Target, a DUF4312 family protein from Bacillota (possibly one domain of it): MYKELKHTLSLRGTGESKERAFNDVFSQIKPLVAKTFSNIVLQIEPQEVEVVSAIETSYTEKFLGILFPRKRIRYDIAVNITVRLRMIDMTEIQFEKRNEELSTVQRVLRMQ

Starting nanobody, numbered sequentially along the chain like the target: EVQLVESGGGLVQAGGSLRLSCVASGITLKNHMTAWYRQPPGNERDWVATIVGDSTSYADSVKGRFTVSRDNAKNTLYLQMNSLEPEDTATYYCWDHDEAIWGQGTLVTVSS

In silico complex, binder last:
Amino acid sequence: MYKELKHTLSLRGTGESKERAFNDVFSQIKPLVAKTFSNIVLQIEPQEVEVVSAIETSYTEKFLGILFPRKRIRYDIAVNITVRLRMIDMTEIQFEKRNEELSTVQRVLRMQ
Amino acid sequence: EVQLVESGGGLVQAGGSLRLSCVASGITLKNHMTAWYRQPPGNERDWVATIVGDSTSYADSVKGRFTVSRDNAKNTLYLQMNSLEPEDTATYYCWDHDEAIWGQGTLVTVSS
């Protein structure tokens, strides 16, 4: 019932600093694992990070559309993160099947 | 509606080649981070390859044999698989990070 496995996640993040871009990536790990696996996830341990793409983009931001241009920096990273997952595998649980019928409300037939 | 549809799977002898396609609809893949994963029979889904912009990355087990690419005009992600081995037998899935969606998968069987 308890199991461990390694899984690699492909994730992208962005921010106004390198730290914020990486933190954006890391904040997505737990939600993505929960969405990807139907098992109950007990622990997610990052083991490896491979950077696929890292881009620093400078751009001009105009205040009020046309005035007072400002230079801004955006960091965009794409990574593959290998995690060790510790989980409960529910597929081995045998549920006793029961059917509970509601009263007359569930019947298709009307008295009229 | 956003969909990814894989195709190109089938039965192939060891040493052979296959090209998988993933056609996207409802989105434009050009600027998306996309990846291929595979699920061997009885095992969990494993990462295979990632493409974002012009950058690519591969799992060690497929480096030099598999190539990921994207055709922007056809809005299609490809996986060229060469020198196939029985261990490559799996259902192959495409993944779009930006929409957080999976395709339905295409089965590849490599016979010895």

The site spanned the target's strands, including Lys3 to Arg12, Glu50, Val52 and Asn80, and a helical face bearing Leu32 and Lys35. The binder met it with all three CDR loops and several framework residues. All structures and outcomes were computed, and none was tested experimentally. Each step was compared with the reference, the best design up to that point.

## Step 1: K30G

With K30G in place, the binder appeared to match the reference in predicted binding. Neither lysine nor glycine at this CDR1 position held a steady target contact, which probably explains the indifference. Lys30 stayed.

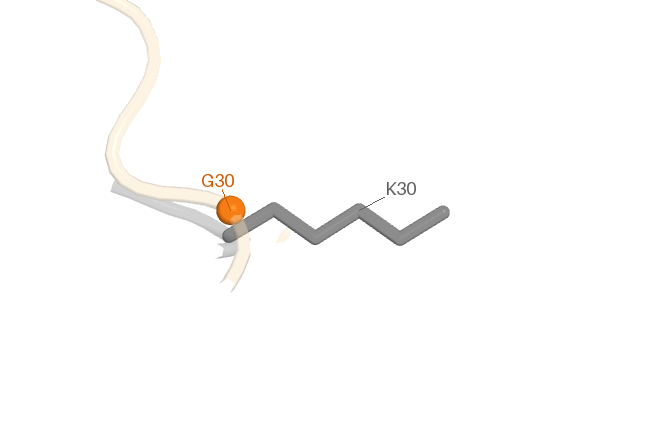
K30G, with no target residue near enough to draw; close-ups show old side chains in gray, new ones in orange and target residues in blue. The close-ups each come from a single predicted structure, whose polar contacts are dashed; the text counts only contacts that most of the models share.

## Step 2: T50H

Carrying T50H, the binder was impaired in predicted binding. In CDR2, histidine preserved threonine's hydrogen bonds to target Ser10 and Asn80 and added packing on Ser10 and Val52. However, binder Tyr37 lost its contacts with target His7 and Thr8, and binder Ser55 left target Val52. The larger ring may have shifted the fit, despite gains at target Thr36 and Asn39. Thr50 stayed.

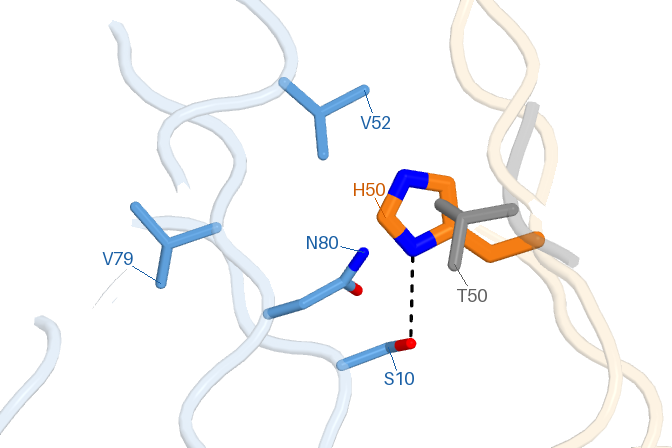
T50H beside target Ser10, Val52 and Asn80.

## Step 3: W95D and A100F

On making W95D and A100F, predicted binding fell steeply. In CDR3, Trp95 had rested against target Leu32, while Ala100 only grazed target Lys35. The variant could not be placed reliably. A carboxylate beside leucine would plausibly be costly, but the edits were not separated. Both were dropped.

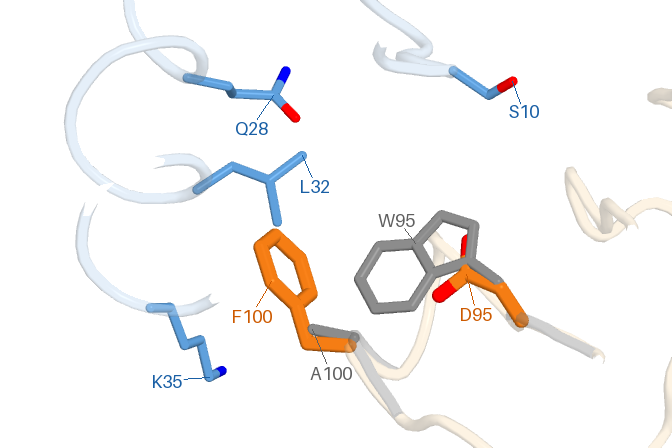
W95D and A100F laid onto the reference pose, near target Leu32 and Lys35.

## Step 4: M33L

M33L made predicted binding stronger. Like methionine, leucine in CDR1 packed against target Ser10, Leu11, Arg12 and Ala78, and binder Thr50 now also packed on target Ser10. The branched, less flexible side chain may have filled the same space more snugly. This design became the reference.

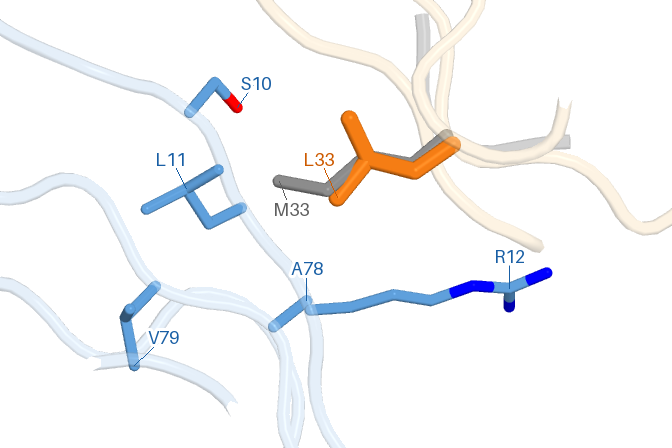
M33L among target Ser10, Leu11, Arg12 and Ala78.

## Step 5: L33A and D98K

With L33A and D98K in place, the binder was predicted to underperform the reference badly. No trustworthy complex emerged. Alanine removed most of Leu33's packing surface, while lysine reversed the charge of CDR3 Asp98, the salt-bridge partner of target Arg12. Either could account for the loss, and neither was kept.

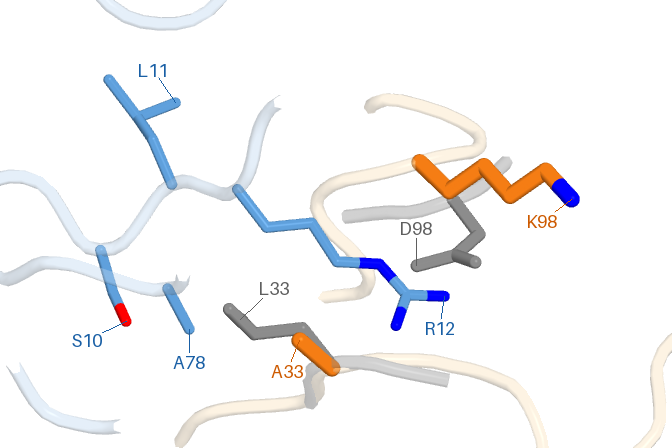
L33A and D98K laid onto the reference pose, near target Leu11 and Arg12.

## Step 6: L33N and S55A

Carrying L33N and S55A, the binder was severely impaired in predicted binding. Its placement became uncertain. Asparagine is about leucine's size but polar, so it may have suited the patch around target Leu11 and Ala78 poorly. In CDR2, Ser55 had lain against target Val52. Both edits were discarded.

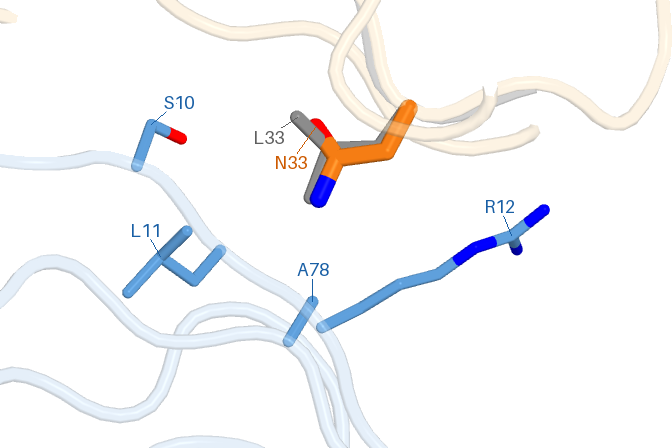
L33N laid onto the reference pose, near target Ser10, Leu11 and Ala78.

## Step 7: E99D and A100F

After E99D and A100F, predicted binding went up. Neither acid at CDR3 position 99 engaged the target steadily. Phe100 covered target Pro31, Leu32 and Lys35, far more surface than alanine had reached, and binder Trp102 gained packing on target Lys35 and Thr36. The contacts suggested the ring was responsible, though it was not tested alone. They also cast suspicion on W95D in step 3. Both edits entered the reference.

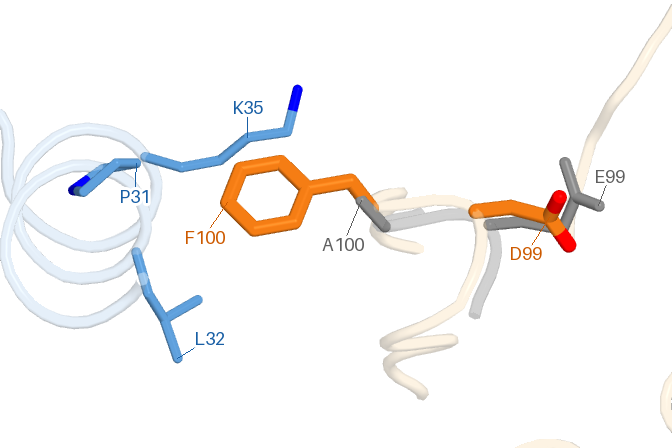
E99D and A100F, with target Pro31, Leu32 and Lys35.

## Step 8: S57R and I101G

S57R and I101G made predicted binding much weaker. In CDR2, Ser57 had packed on target Val52 and hydrogen-bonded to target Asn80; CDR3 Ile101 had no lasting contact. The variant found no convincing pose. Arginine may have crowded the site, or glycine may have loosened the loop. Neither was retained.

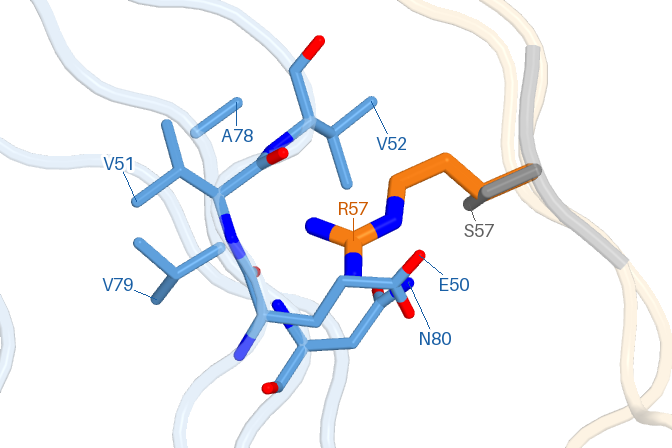
S57R laid onto the reference pose, near target Glu50, Val52 and Asn80.

## Step 9: N31D and F100I

With N31D and F100I in place, the binder appeared level with the reference in predicted binding. CDR1 residue 31 bonded to target Arg12 through its own backbone, which aspartate preserved. Ile100 reached only target Leu32, and binder Trp102 lost its helix contacts. A regained hydrogen bond from binder Tyr37 to the target Thr8 backbone may have compensated. The reference stood.

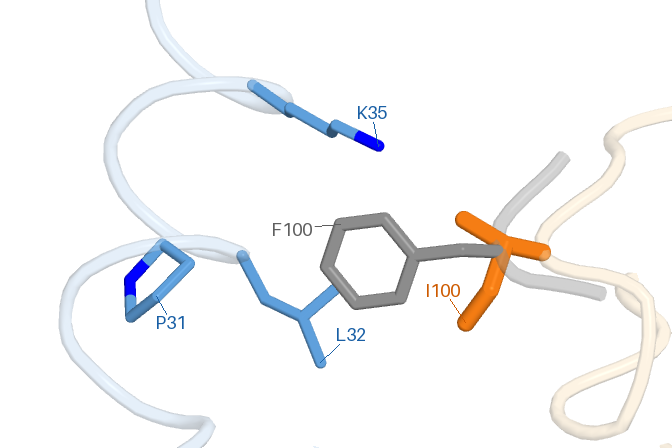
F100I beside target Pro31, Leu32 and Lys35.

## Step 10: T50N and W95V

Carrying T50N and W95V, the binder was greatly impaired in predicted binding. The modelled pose was unreliable. Thr50 had both hydrogen-bonded to and packed on target Ser10, and asparagine might not reproduce that geometry. Valine offered much less reach toward target Leu32 than tryptophan. Blame could not be divided, and both were dropped.

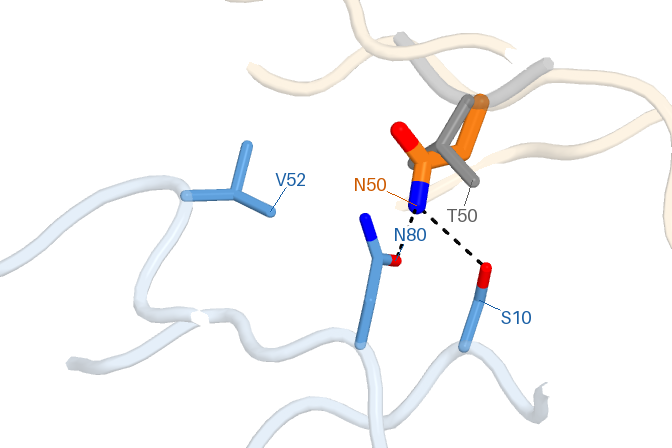
T50N beside target Ser10, Val52 and Asn80.

## Step 11: S55A and F100R

After S55A and F100R, predicted binding stayed put. Ala55 still touched target Val52, which pointed to L33N as the likelier problem in step 6. Arg100 traded helix packing for a hydrogen bond to target Gln28, while binder Tyr37 and Trp102 lost packing contacts. The contacts did not fully explain the tie. Neither edit was adopted.

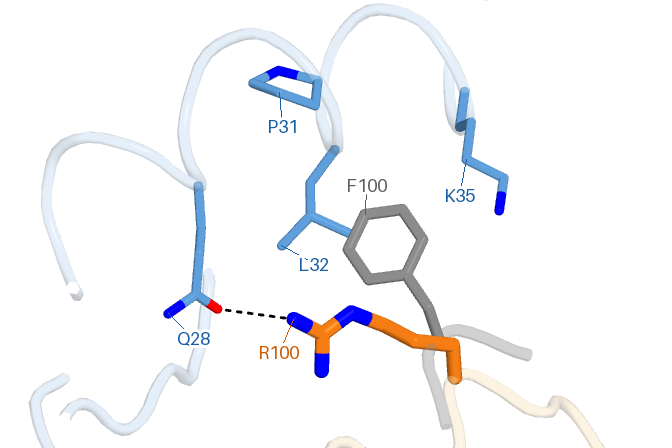
F100R near target Gln28, Pro31, Leu32 and Lys35.

## Step 12: W95H and H97F

W95H and H97F made predicted binding stronger. In CDR3, His97 had lain against target Leu11 and Arg12 and hydrogen-bonded to Gln28. Phe97 instead packed on target Leu9, Ser10 and Leu32, while His95 had no steady contact. Phenylalanine seemed to take over tryptophan's role at Leu32, perhaps using the room it freed. Hydrogen bonds also shifted, with binder Ser55 gaining one to the target Val52 backbone. The pair became part of the reference.

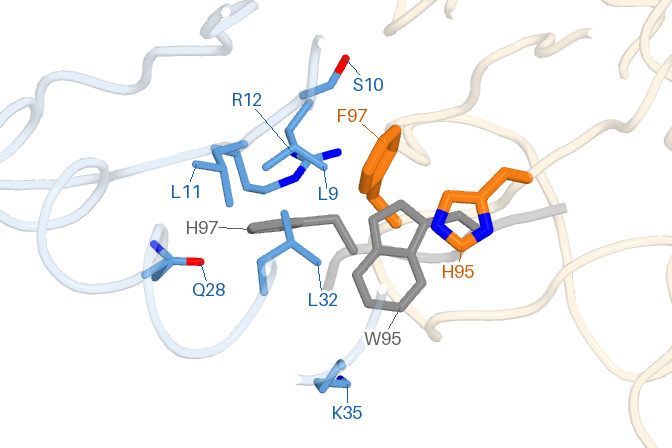
W95H and H97F near target Leu9, Ser10, Gln28 and Leu32.

## Step 13: D98G

With D98G in place, the binder was predicted to fall far short of the reference. Removing the carboxylate eliminated the salt bridge to target Arg12, and no dependable pose remained. This single edit suggested that the charge pair was an anchor, consistent with step 5, although glycine's flexibility may have contributed. Asp98 stayed.

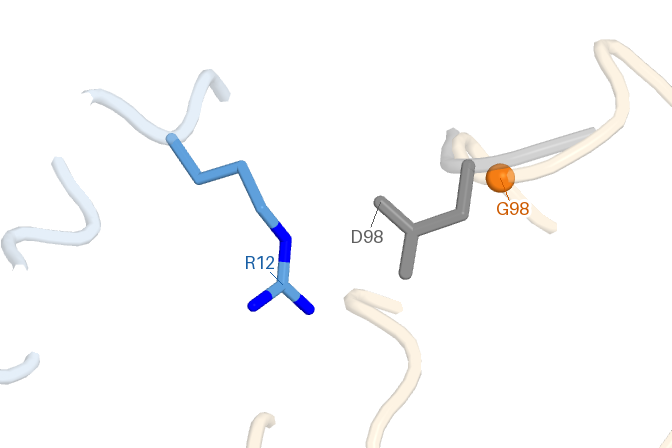
D98G laid onto the reference pose, opposite target Arg12.

## Step 14: S55L and S57L

Carrying S55L and S57L, the binder was heavily impaired in predicted binding. The complex could not be modelled with confidence. Ser55 had hydrogen-bonded to the target Val52 backbone, and Ser57 to target Glu50 and Asn80. Leucines lack hydroxyls and were probably too bulky here, even beside a hydrophobic valine. Both serines stayed.

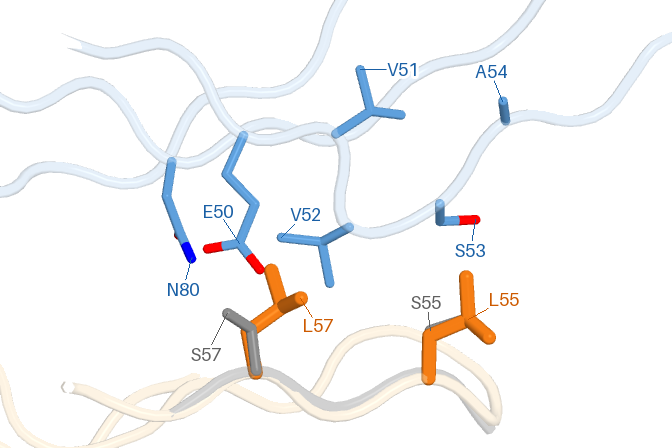
S55L and S57L laid onto the reference pose, near target Glu50, Val52 and Asn80.

## Step 15: F97N

After F97N, predicted binding went down. Asn97 touched target Leu11 and hydrogen-bonded to Gln28 and the Arg12 backbone, much as histidine once had, but gave up target Leu9, Ser10 and Leu32. Polar contacts apparently could not replace the nonpolar packing between strand and helix. Phe97 stayed.

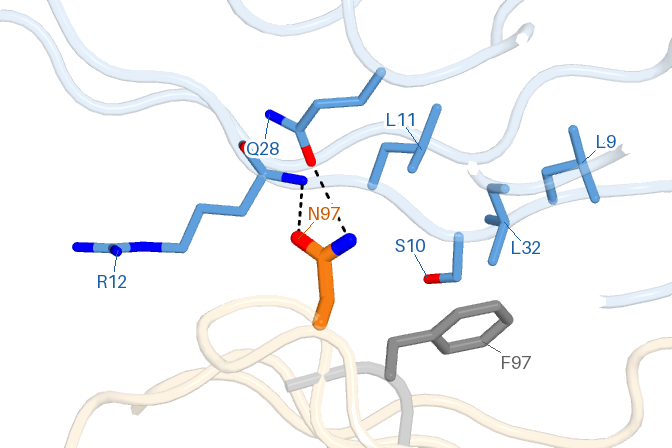
F97N among target Leu9, Leu11, Arg12, Gln28 and Leu32.

## Step 16: N31R and F97Y

N31R and F97Y made predicted binding far weaker. The binder adopted a different pose. Arg31 kept its backbone bond to target Arg12, but Tyr97 lay on target Ser10, Leu11 and Ala78, away from the Leu9 and Leu32 patch. The added hydroxyl may have fitted that patch poorly, or Arg31 may have been repelled by target Arg12. Both were dropped.

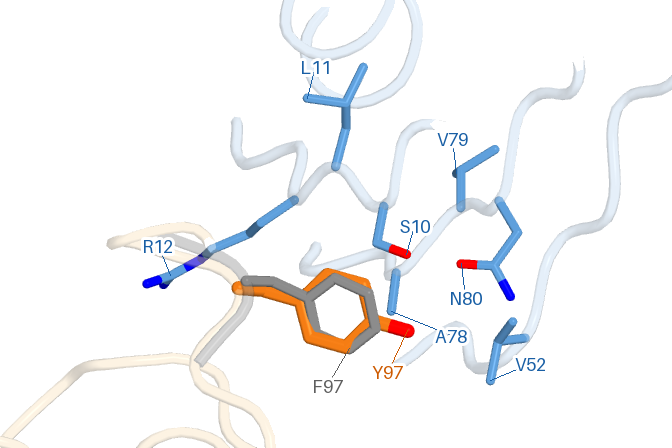
F97Y near target Ser10, Leu11 and Ala78, with the old binder laid onto the new pose.

## What the target favored

The best design came from step 12 and carried M33L, W95H, H97F, E99D and A100F. Its predicted binding was far better than the start's, with a confidently modelled interface.

Final sequence: EVQLVESGGGLVQAGGSLRLSCVASGITLKNHLTAWYRQPPGNERDWVATIVGDSTSYADSVKGRFTVSRDNAKNTLYLQMNSLEPEDTATYYCHDFDDFIWGQGTLVTVSS

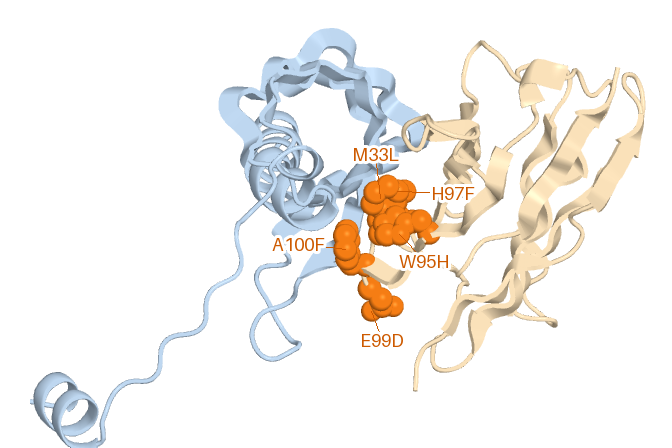
The final complex, with the target pale blue, the binder pale orange and changed side chains as orange spheres.

The predictions favored nonpolar packing flanked by polar anchors. Binder position 33 preferred leucine against target Ser10 to Arg12, and position 97 phenylalanine, paired with His95, against target Leu9 and Leu32. Phe100 covered the target helix, though variants with isoleucine or arginine there held level.

Binder Asp98 was favored opposite target Arg12, as were small side chains in CDR2: Thr50 and Ser57 for hydrogen bonds around target Asn80, and serine or alanine at 55. Framework Tyr37, Glu44 and Trp47 also held the target's strands but were never varied.

The predictions argued against removing Asp98, putting asparagine at 97 or enlarging Thr50 to histidine. Less certainly, because those edits came in pairs, they disfavored tiny or polar residues at 33 and bulk at 55 and 57.